Nanobody mutations at the surface of a lysozyme inhibitor

The target is a C-type lysozyme inhibitor domain-containing protein from Budviciaceae.

Target sequence: MGEMMKKLLAGLFVMGLAGCTVTTEQRVEGTALNYQCESQQLSVILNNEQQLVNVIIAGEPQQLHQVVSASGAKYSNDKYSFWSKGDTAMVLKGDNIIINDCKLVQ

Starting nanobody binder, numbered sequentially along the chain: QLQLVESGGGLVQAGGSMRLSCAASGTISNFEMGWHRQAPGKQRELVAKIWSHSTYYDDSVKGRFTISRDNTKNTVYLQMNSLKVEDTAVYYCAAESFSGGGWDYWGQGTQVTVSS

Computed backbone of the complex, before any changes:
Amino acid sequence: MGEMMKKLLAGLFVMGLAGCTVTTEQRVEGTALNYQCESQQLSVILNNEQQLVNVIIAGEPQQLHQVVSASGAKYSNDKYSFWSKGDTAMVLKGDNIIINDCKLVQ
Amino acid sequence: QLQLVESGGGLVQAGGSMRLSCAASGTISNFEMGWHRQAPGKQRELVAKIWSHSTYYDDSVKGRFTISRDNTKNTVYLQMNSLKVEDTAVYYCAAESFSGGGWDYWGQGTQVTVSS
């Protein structure tokens, strides 16, 4: 618990448990992958150790777990899927593409 | 269950051109679509694939073959130019869905024969 919080991205911190209220953006561990998609930017935090990605979809934080893939990388939960191949990616809801034609920027 | 049906194969002279079509029974926009071929006595090999707007080609066909997709017609194409006798094979259309573990859907294949 404490060691994972050292890698959070937010600029706030917890000073102690009693009497402290911290309003912060949740920091997540992993490597940031920034995509330019058809109509939006998409930031994906890849955690290879835990085999997951963290991503904000439709304003909601999502955690997607890696699933078996023959080519590229696939991550999903019960609502959304993230599918990447090389520098290209997409986000799906069920079978529908909801964020299309994402290209990794650098 | 996605069904794939290839068409457009046949006999063609070396140096000629041919276009293969793969009609899908449903929406393919979220699939990776590919063309594979199997020559007599050889293993099936990937020729070209398309995912979103990204394409890949085997080195043996780069510059000669073009894969394309019309999502409104649920159809994938393989334009084959400058055909060689070595391109003689049965050509298969295949698809991978997100939930699949590989090329999960296959057509029956269409024969392409290139004569010298």

All structures and effects on binding here are computed estimates, and none has been tested by experiment.

Round 1. What does E32D/F98E do to the starting design?

Result: Predicted affinity falls sharply. Originally, binder Glu32 in CDR1 forms a salt bridge with target Lys85 and a hydrogen bond with Ser71, while Phe98 in CDR3 lies against target Val67, Lys74, Tyr75, Ser76, Ser81 and Trp83. The variant cannot be placed reliably. A shorter acid may reach poorly, and a charged side chain is probably a poor substitute for the ring.

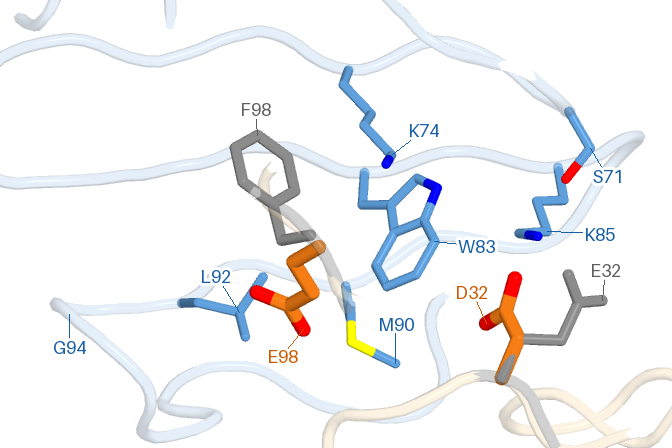
E32D/F98E overlaid on the earlier pose near target Ser71, Trp83 and Lys85, with old side chains gray, new ones orange and target residues blue. Throughout, dashed lines are the polar contacts of just the one model drawn; the text counts only contacts that most of the models share.

Round 2. How does the starting design respond to W51E/S52H in CDR2?

Result: The pair is predicted to impair binding severely. Binder Trp51 covers target strand residues Trp83 to Lys85 and Thr88 to Met90, whereas Ser52 only grazes the target. No dependable complex emerges, but replacing that broad aromatic surface with an acid is a likely cost.

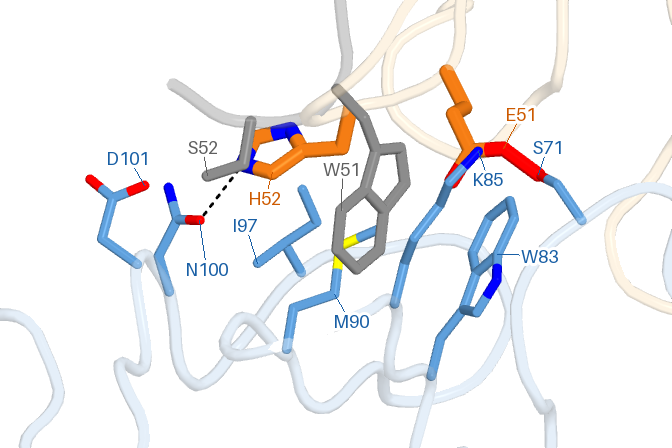
W51E/S52H beside target Trp83, Lys85, Met90 and Asn100.

Round 3. What happens with H53S/S97T?

Result: Predicted affinity rises, and both mutations are carried forward. In CDR2, His53 rests against target Asp101, while its replacement Ser53 hydrogen-bonds to both Asp101 and Lys103. In CDR3, Thr97 keeps the backbone hydrogen bond to target Lys74. A small hydroxyl fitting between charged partners seems the likelier explanation, although neither mutation is tested alone.

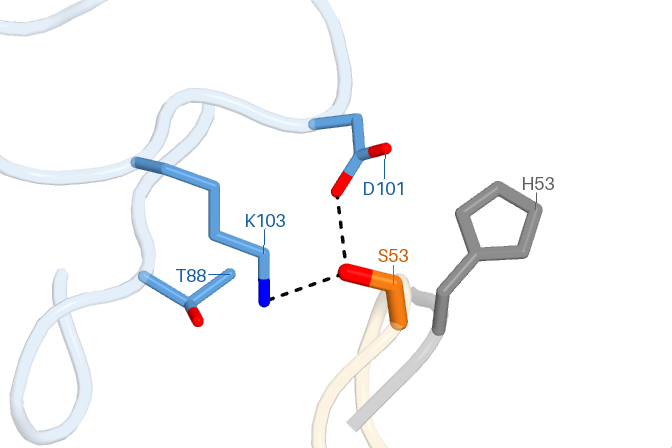
H53S with target Thr88, Asp101 and Lys103.

Round 4. How does N30Q/F98Q compare with the best design so far?

Result: Predicted affinity is far lower. Binder Asn30 in CDR1 contacts target Leu92 and Ile97 and hydrogen-bonds to the Asp95 backbone. Phe98 also reaches target Leu92 in this design. The new contacts are uncertain, though polar, flexible glutamine would be expected to cover Val67, Trp83 and Leu92 less well than phenylalanine.

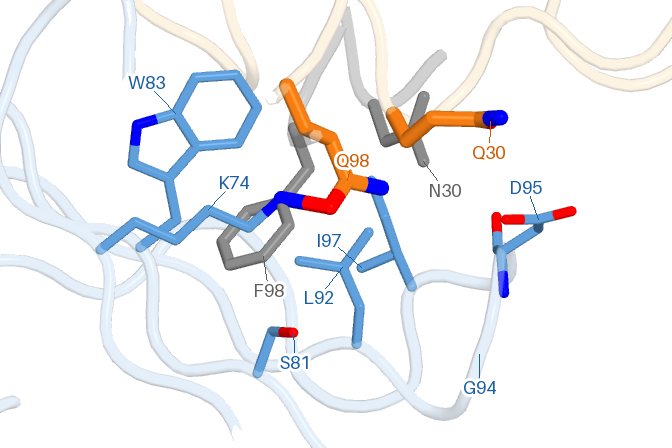
N30Q/F98Q near target Trp83, Leu92, Asp95 and Ile97.

Round 5. What follows from S52G/F98V?

Result: There is a large fall in predicted affinity, and the binding geometry is unresolved. Binder Ser52 has only slight contact with target Thr88, Met90, Asn100 and Asp101, but glycine could loosen CDR2. Valine keeps position 98 hydrophobic, yet may be too short to span the surface beneath the ring.

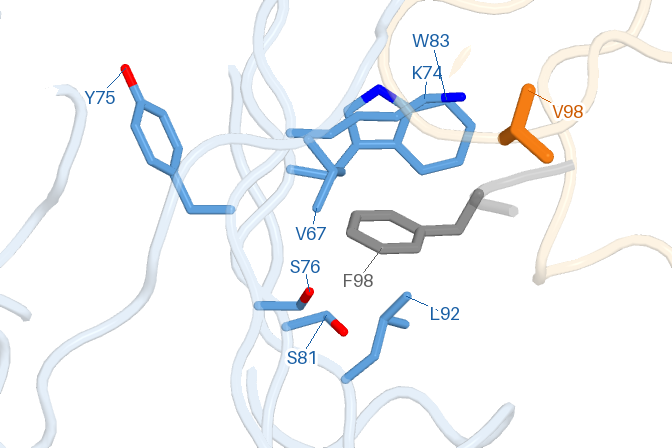
F98V overlaid on the earlier pose among target Val67, Lys74, Trp83 and Leu92.

Round 6. What is the effect of N30Y/E32Q in CDR1?

Result: These mutations are predicted to impair binding greatly. Neutral Gln32 cannot preserve the salt bridge to target Lys85, and Tyr30 adds bulk where asparagine meets target Leu92 and Ile97. Either could matter, and the modelled complex is too uncertain to separate them.

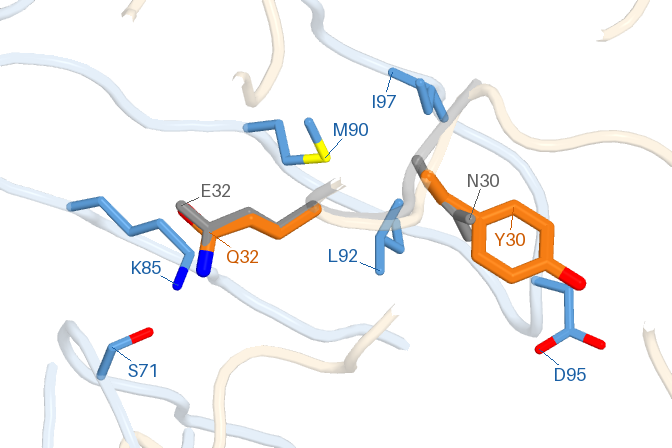
N30Y/E32Q superimposed on the earlier pose near target Ser71, Lys85, Leu92 and Ile97.

Round 7. How does E32Y/F98M fare?

Result: Predicted affinity falls steeply, with no trustworthy placement of the binder. Tyr32 removes the negative charge facing target Lys85. Met98 is nonpolar, but lacks the flat ring that lies against target Lys74 and Trp83. Both changes plausibly contribute.

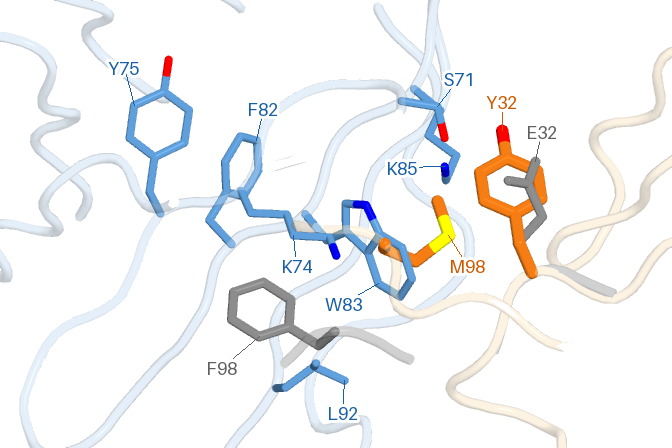
E32Y/F98M overlaid on the earlier pose beside target Lys74, Trp83 and Lys85.

Round 8. What does S52G/F98M do?

Result: Predicted affinity is much lower, and the new contacts cannot be established. Binder Glu32 is intact here, so keeping its charge is not enough. Losing the Phe98 ring again looks costly, although removing the Ser52 hydroxyl near target Asn100 and Asp101 may add to the effect.

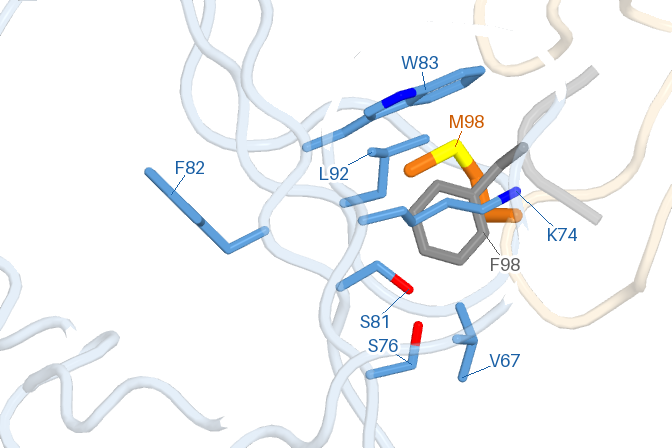
F98M among target Val67, Lys74, Ser81 and Trp83.

Round 9. What comes of N30V/S52G?

Result: The pair is predicted to impair binding. The variant's position is unclear, but Val30 lacks the amide that can bond to the target Asp95 backbone, and Gly52 has no hydroxyl. The loss is milder than when S52G accompanies F98V or F98M, which suggests that those Phe98 mutations carry a cost of their own.

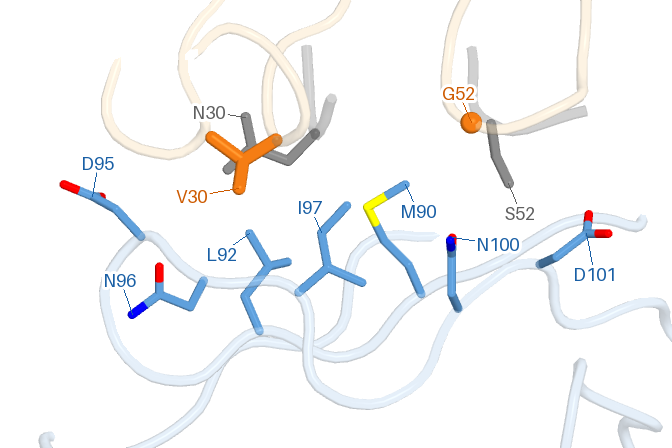
N30V/S52G with target Asp95, Ile97, Asn100 and Asp101.

Round 10. How does the best design so far respond to W51F/G101D?

Result: Predicted affinity is higher, so both mutations stay. Binder Phe51 retains tryptophan's contacts with target Trp83, Lys85, Thr88 and Met90, giving up Ser84 and Ala89. In CDR3, where Gly101 only brushes target Ala70, the binder's new Asp101 hydrogen-bonds to that residue's backbone. Elsewhere, binder Ser54 settles against target Thr88, and Asn30 loses contact with target Leu92. A smaller ring appears sufficient, but the gain cannot be assigned to one mutation.

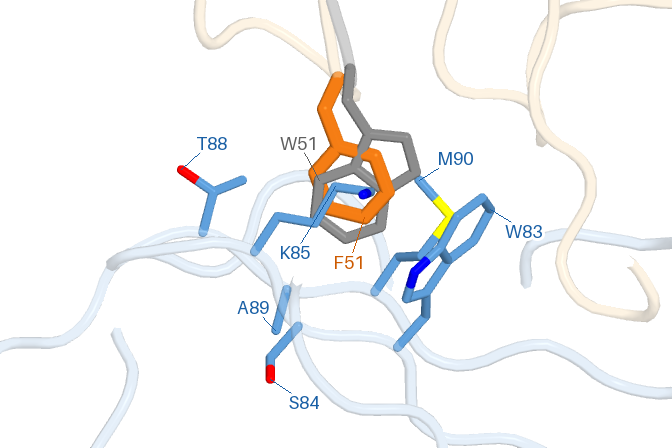
W51F beside target Trp83, Lys85, Thr88 and Met90.

Round 11. What happens with F31I/G102F?

Result: Predicted affinity falls a long way. Binder Phe31 in CDR1 scarcely meets target Trp83, and Gly102 in CDR3 just reaches target Ala70. These faint contacts do not explain the loss, and the variant has no reliable docked position. The mutations might disturb the shapes of the loops.

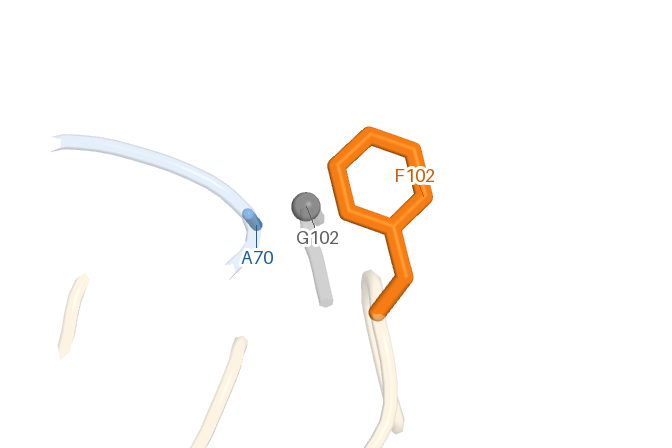
G102F next to target Ala70.

Round 12. What is the effect of S29T/F51H?

Result: This variant has far lower predicted affinity, and its interface is undetermined. Binder Ser29 in CDR1 only skims target Met90 and Ile97, so suspicion falls mainly on position 51. Histidine keeps a ring there, but a smaller, more polar one that may suit target Trp83 and Met90 poorly.

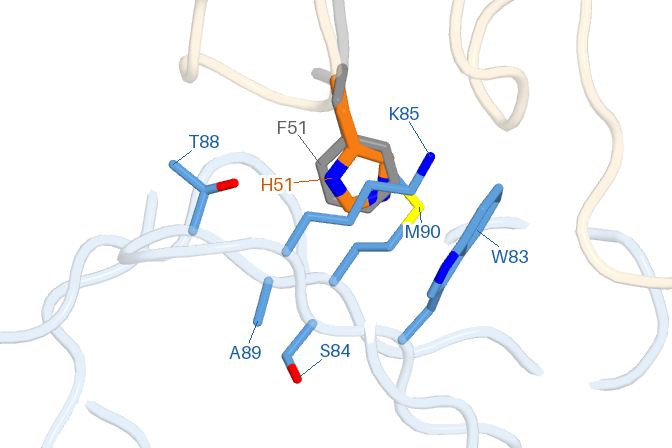
F51H with target Trp83, Lys85, Thr88 and Met90.

Round 13. How does F51R/S54V in CDR2 fare?

Result: It is predicted to impair binding strongly. No convincing complex is modelled, but Arg51 would trade the aromatic contact for a positive charge near target Lys85. Val54 also lacks the hydroxyl of Ser54, which hydrogen-bonds to target Thr88 and Lys103 in the best design so far.

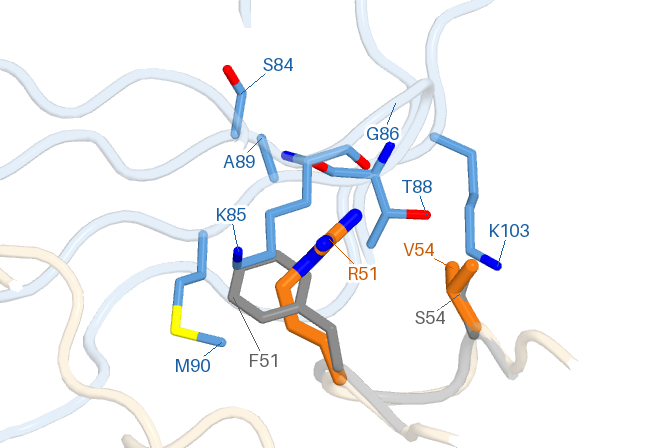
F51R/S54V overlaid on the earlier pose near target Lys85, Thr88, Met90 and Lys103.

Round 14. What follows from N30D/D101S?

Result: Predicted affinity falls heavily, leaving the new contacts in doubt. Binder Asn30 hydrogen-bonds to the target Asp95 backbone, whereas aspartate has no side-chain donor and brings like charges together. Ser101 may also fail to keep the bond from binder Asp101 to the target Ala70 backbone.

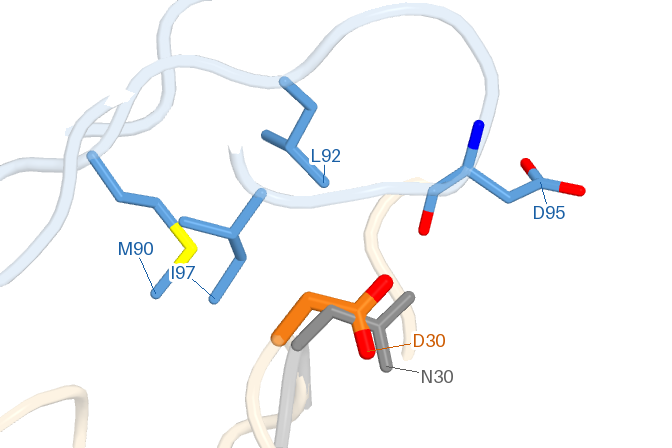
N30D near target Met90, Leu92, Asp95 and Ile97.

Round 15. What does S52R/S54D do?

Result: Predicted affinity is lower by a wide margin. In the best design so far, binder Ser52 hydrogen-bonds to target Asn100 and the Asp101 backbone, and Ser54 to target Thr88 and Lys103. The variant cannot be positioned with confidence. Although opposite charges lie nearby on the target, arginine and aspartate may not fit where the small serines do.

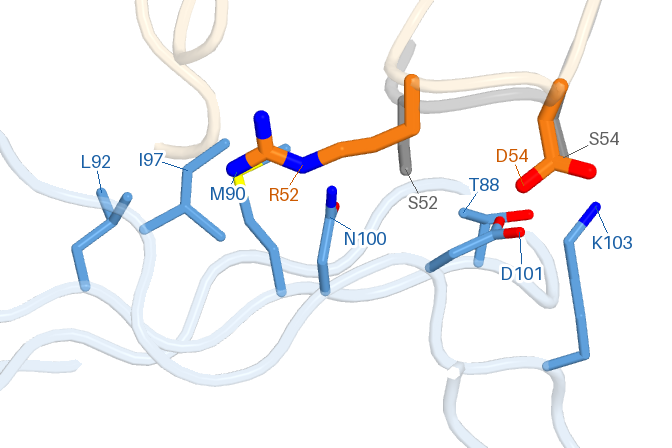
S52R/S54D superimposed on the earlier pose beside target Thr88, Asn100, Asp101 and Lys103.

Round 16. What comes of N30G/F31M in CDR1?

Result: The pair is predicted to improve binding and is kept. Gly30 gives up the hydrogen bond to target Asp95 and only lightly meets Trp83, Met90, Leu92 and Ile97. Binder Met31, like Phe31, hardly contacts target Trp83. The contacts do not account for the gain, though glycine might let the loop relax.

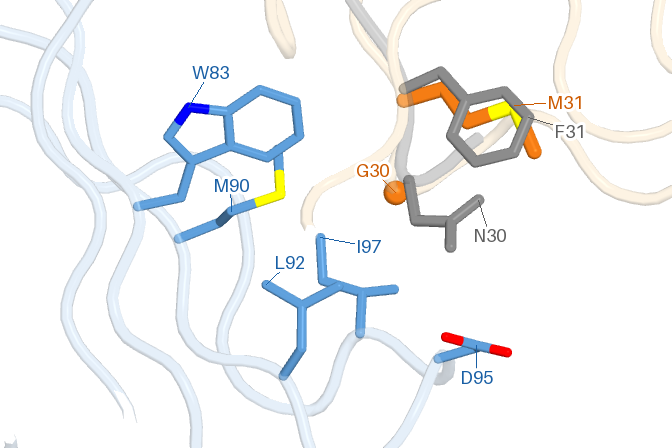
N30G/F31M with target Trp83, Met90, Leu92, Asp95 and Ile97.

The best design overall carries N30G/F31M/W51F/H53S/S97T/G101D, and its predicted affinity is far higher than that of the starting design.

Final sequence: QLQLVESGGGLVQAGGSMRLSCAASGTISGMEMGWHRQAPGKQRELVAKIFSSSTYYDDSVKGRFTISRDNTKNTVYLQMNSLKVEDTAVYYCAAETFSGDGWDYWGQGTQVTVSS

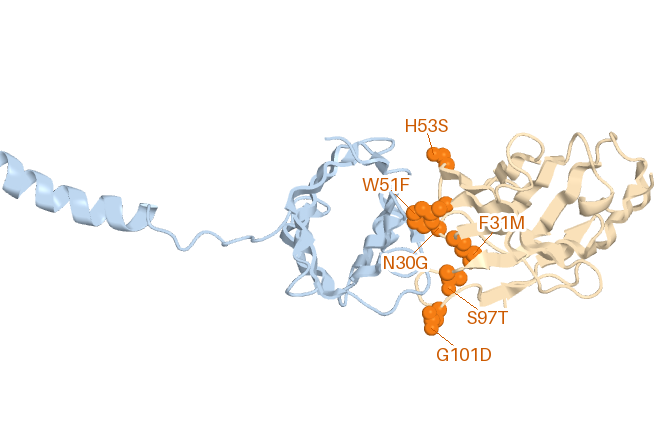
The whole final complex, with the target pale blue, the binder pale orange and side chains that differ from the start as orange spheres.

The predictions favor two aromatic binder residues against the target strands around Trp83. At position 51, phenylalanine or tryptophan covers target Lys85, Thr88 and Met90, and at 98, phenylalanine lies against target Val67, Lys74, Ser76 and Ser81. Acids complement the target's lysines, with binder Glu32 pairing with Lys85 and Glu96, never mutated here, with both Lys74 and Lys85. The binder backbone at 97, 98 and 100 also hydrogen-bonds to Lys74. Small serines at binder positions 52 to 54 suit the polar target residues Thr88, Asn100, Asp101 and Lys103.

Binder Gly30, Met31 and Asp101 belong to the favored combination, though none makes a prominent contact in the final model. Because every mutation comes paired, individual cautions are inferences. The predictions argue against removing the ring at 98, putting polar or charged residues at 51, replacing Glu32, Ser52 or Ser54, and placing an acid or a bulky side chain at 30.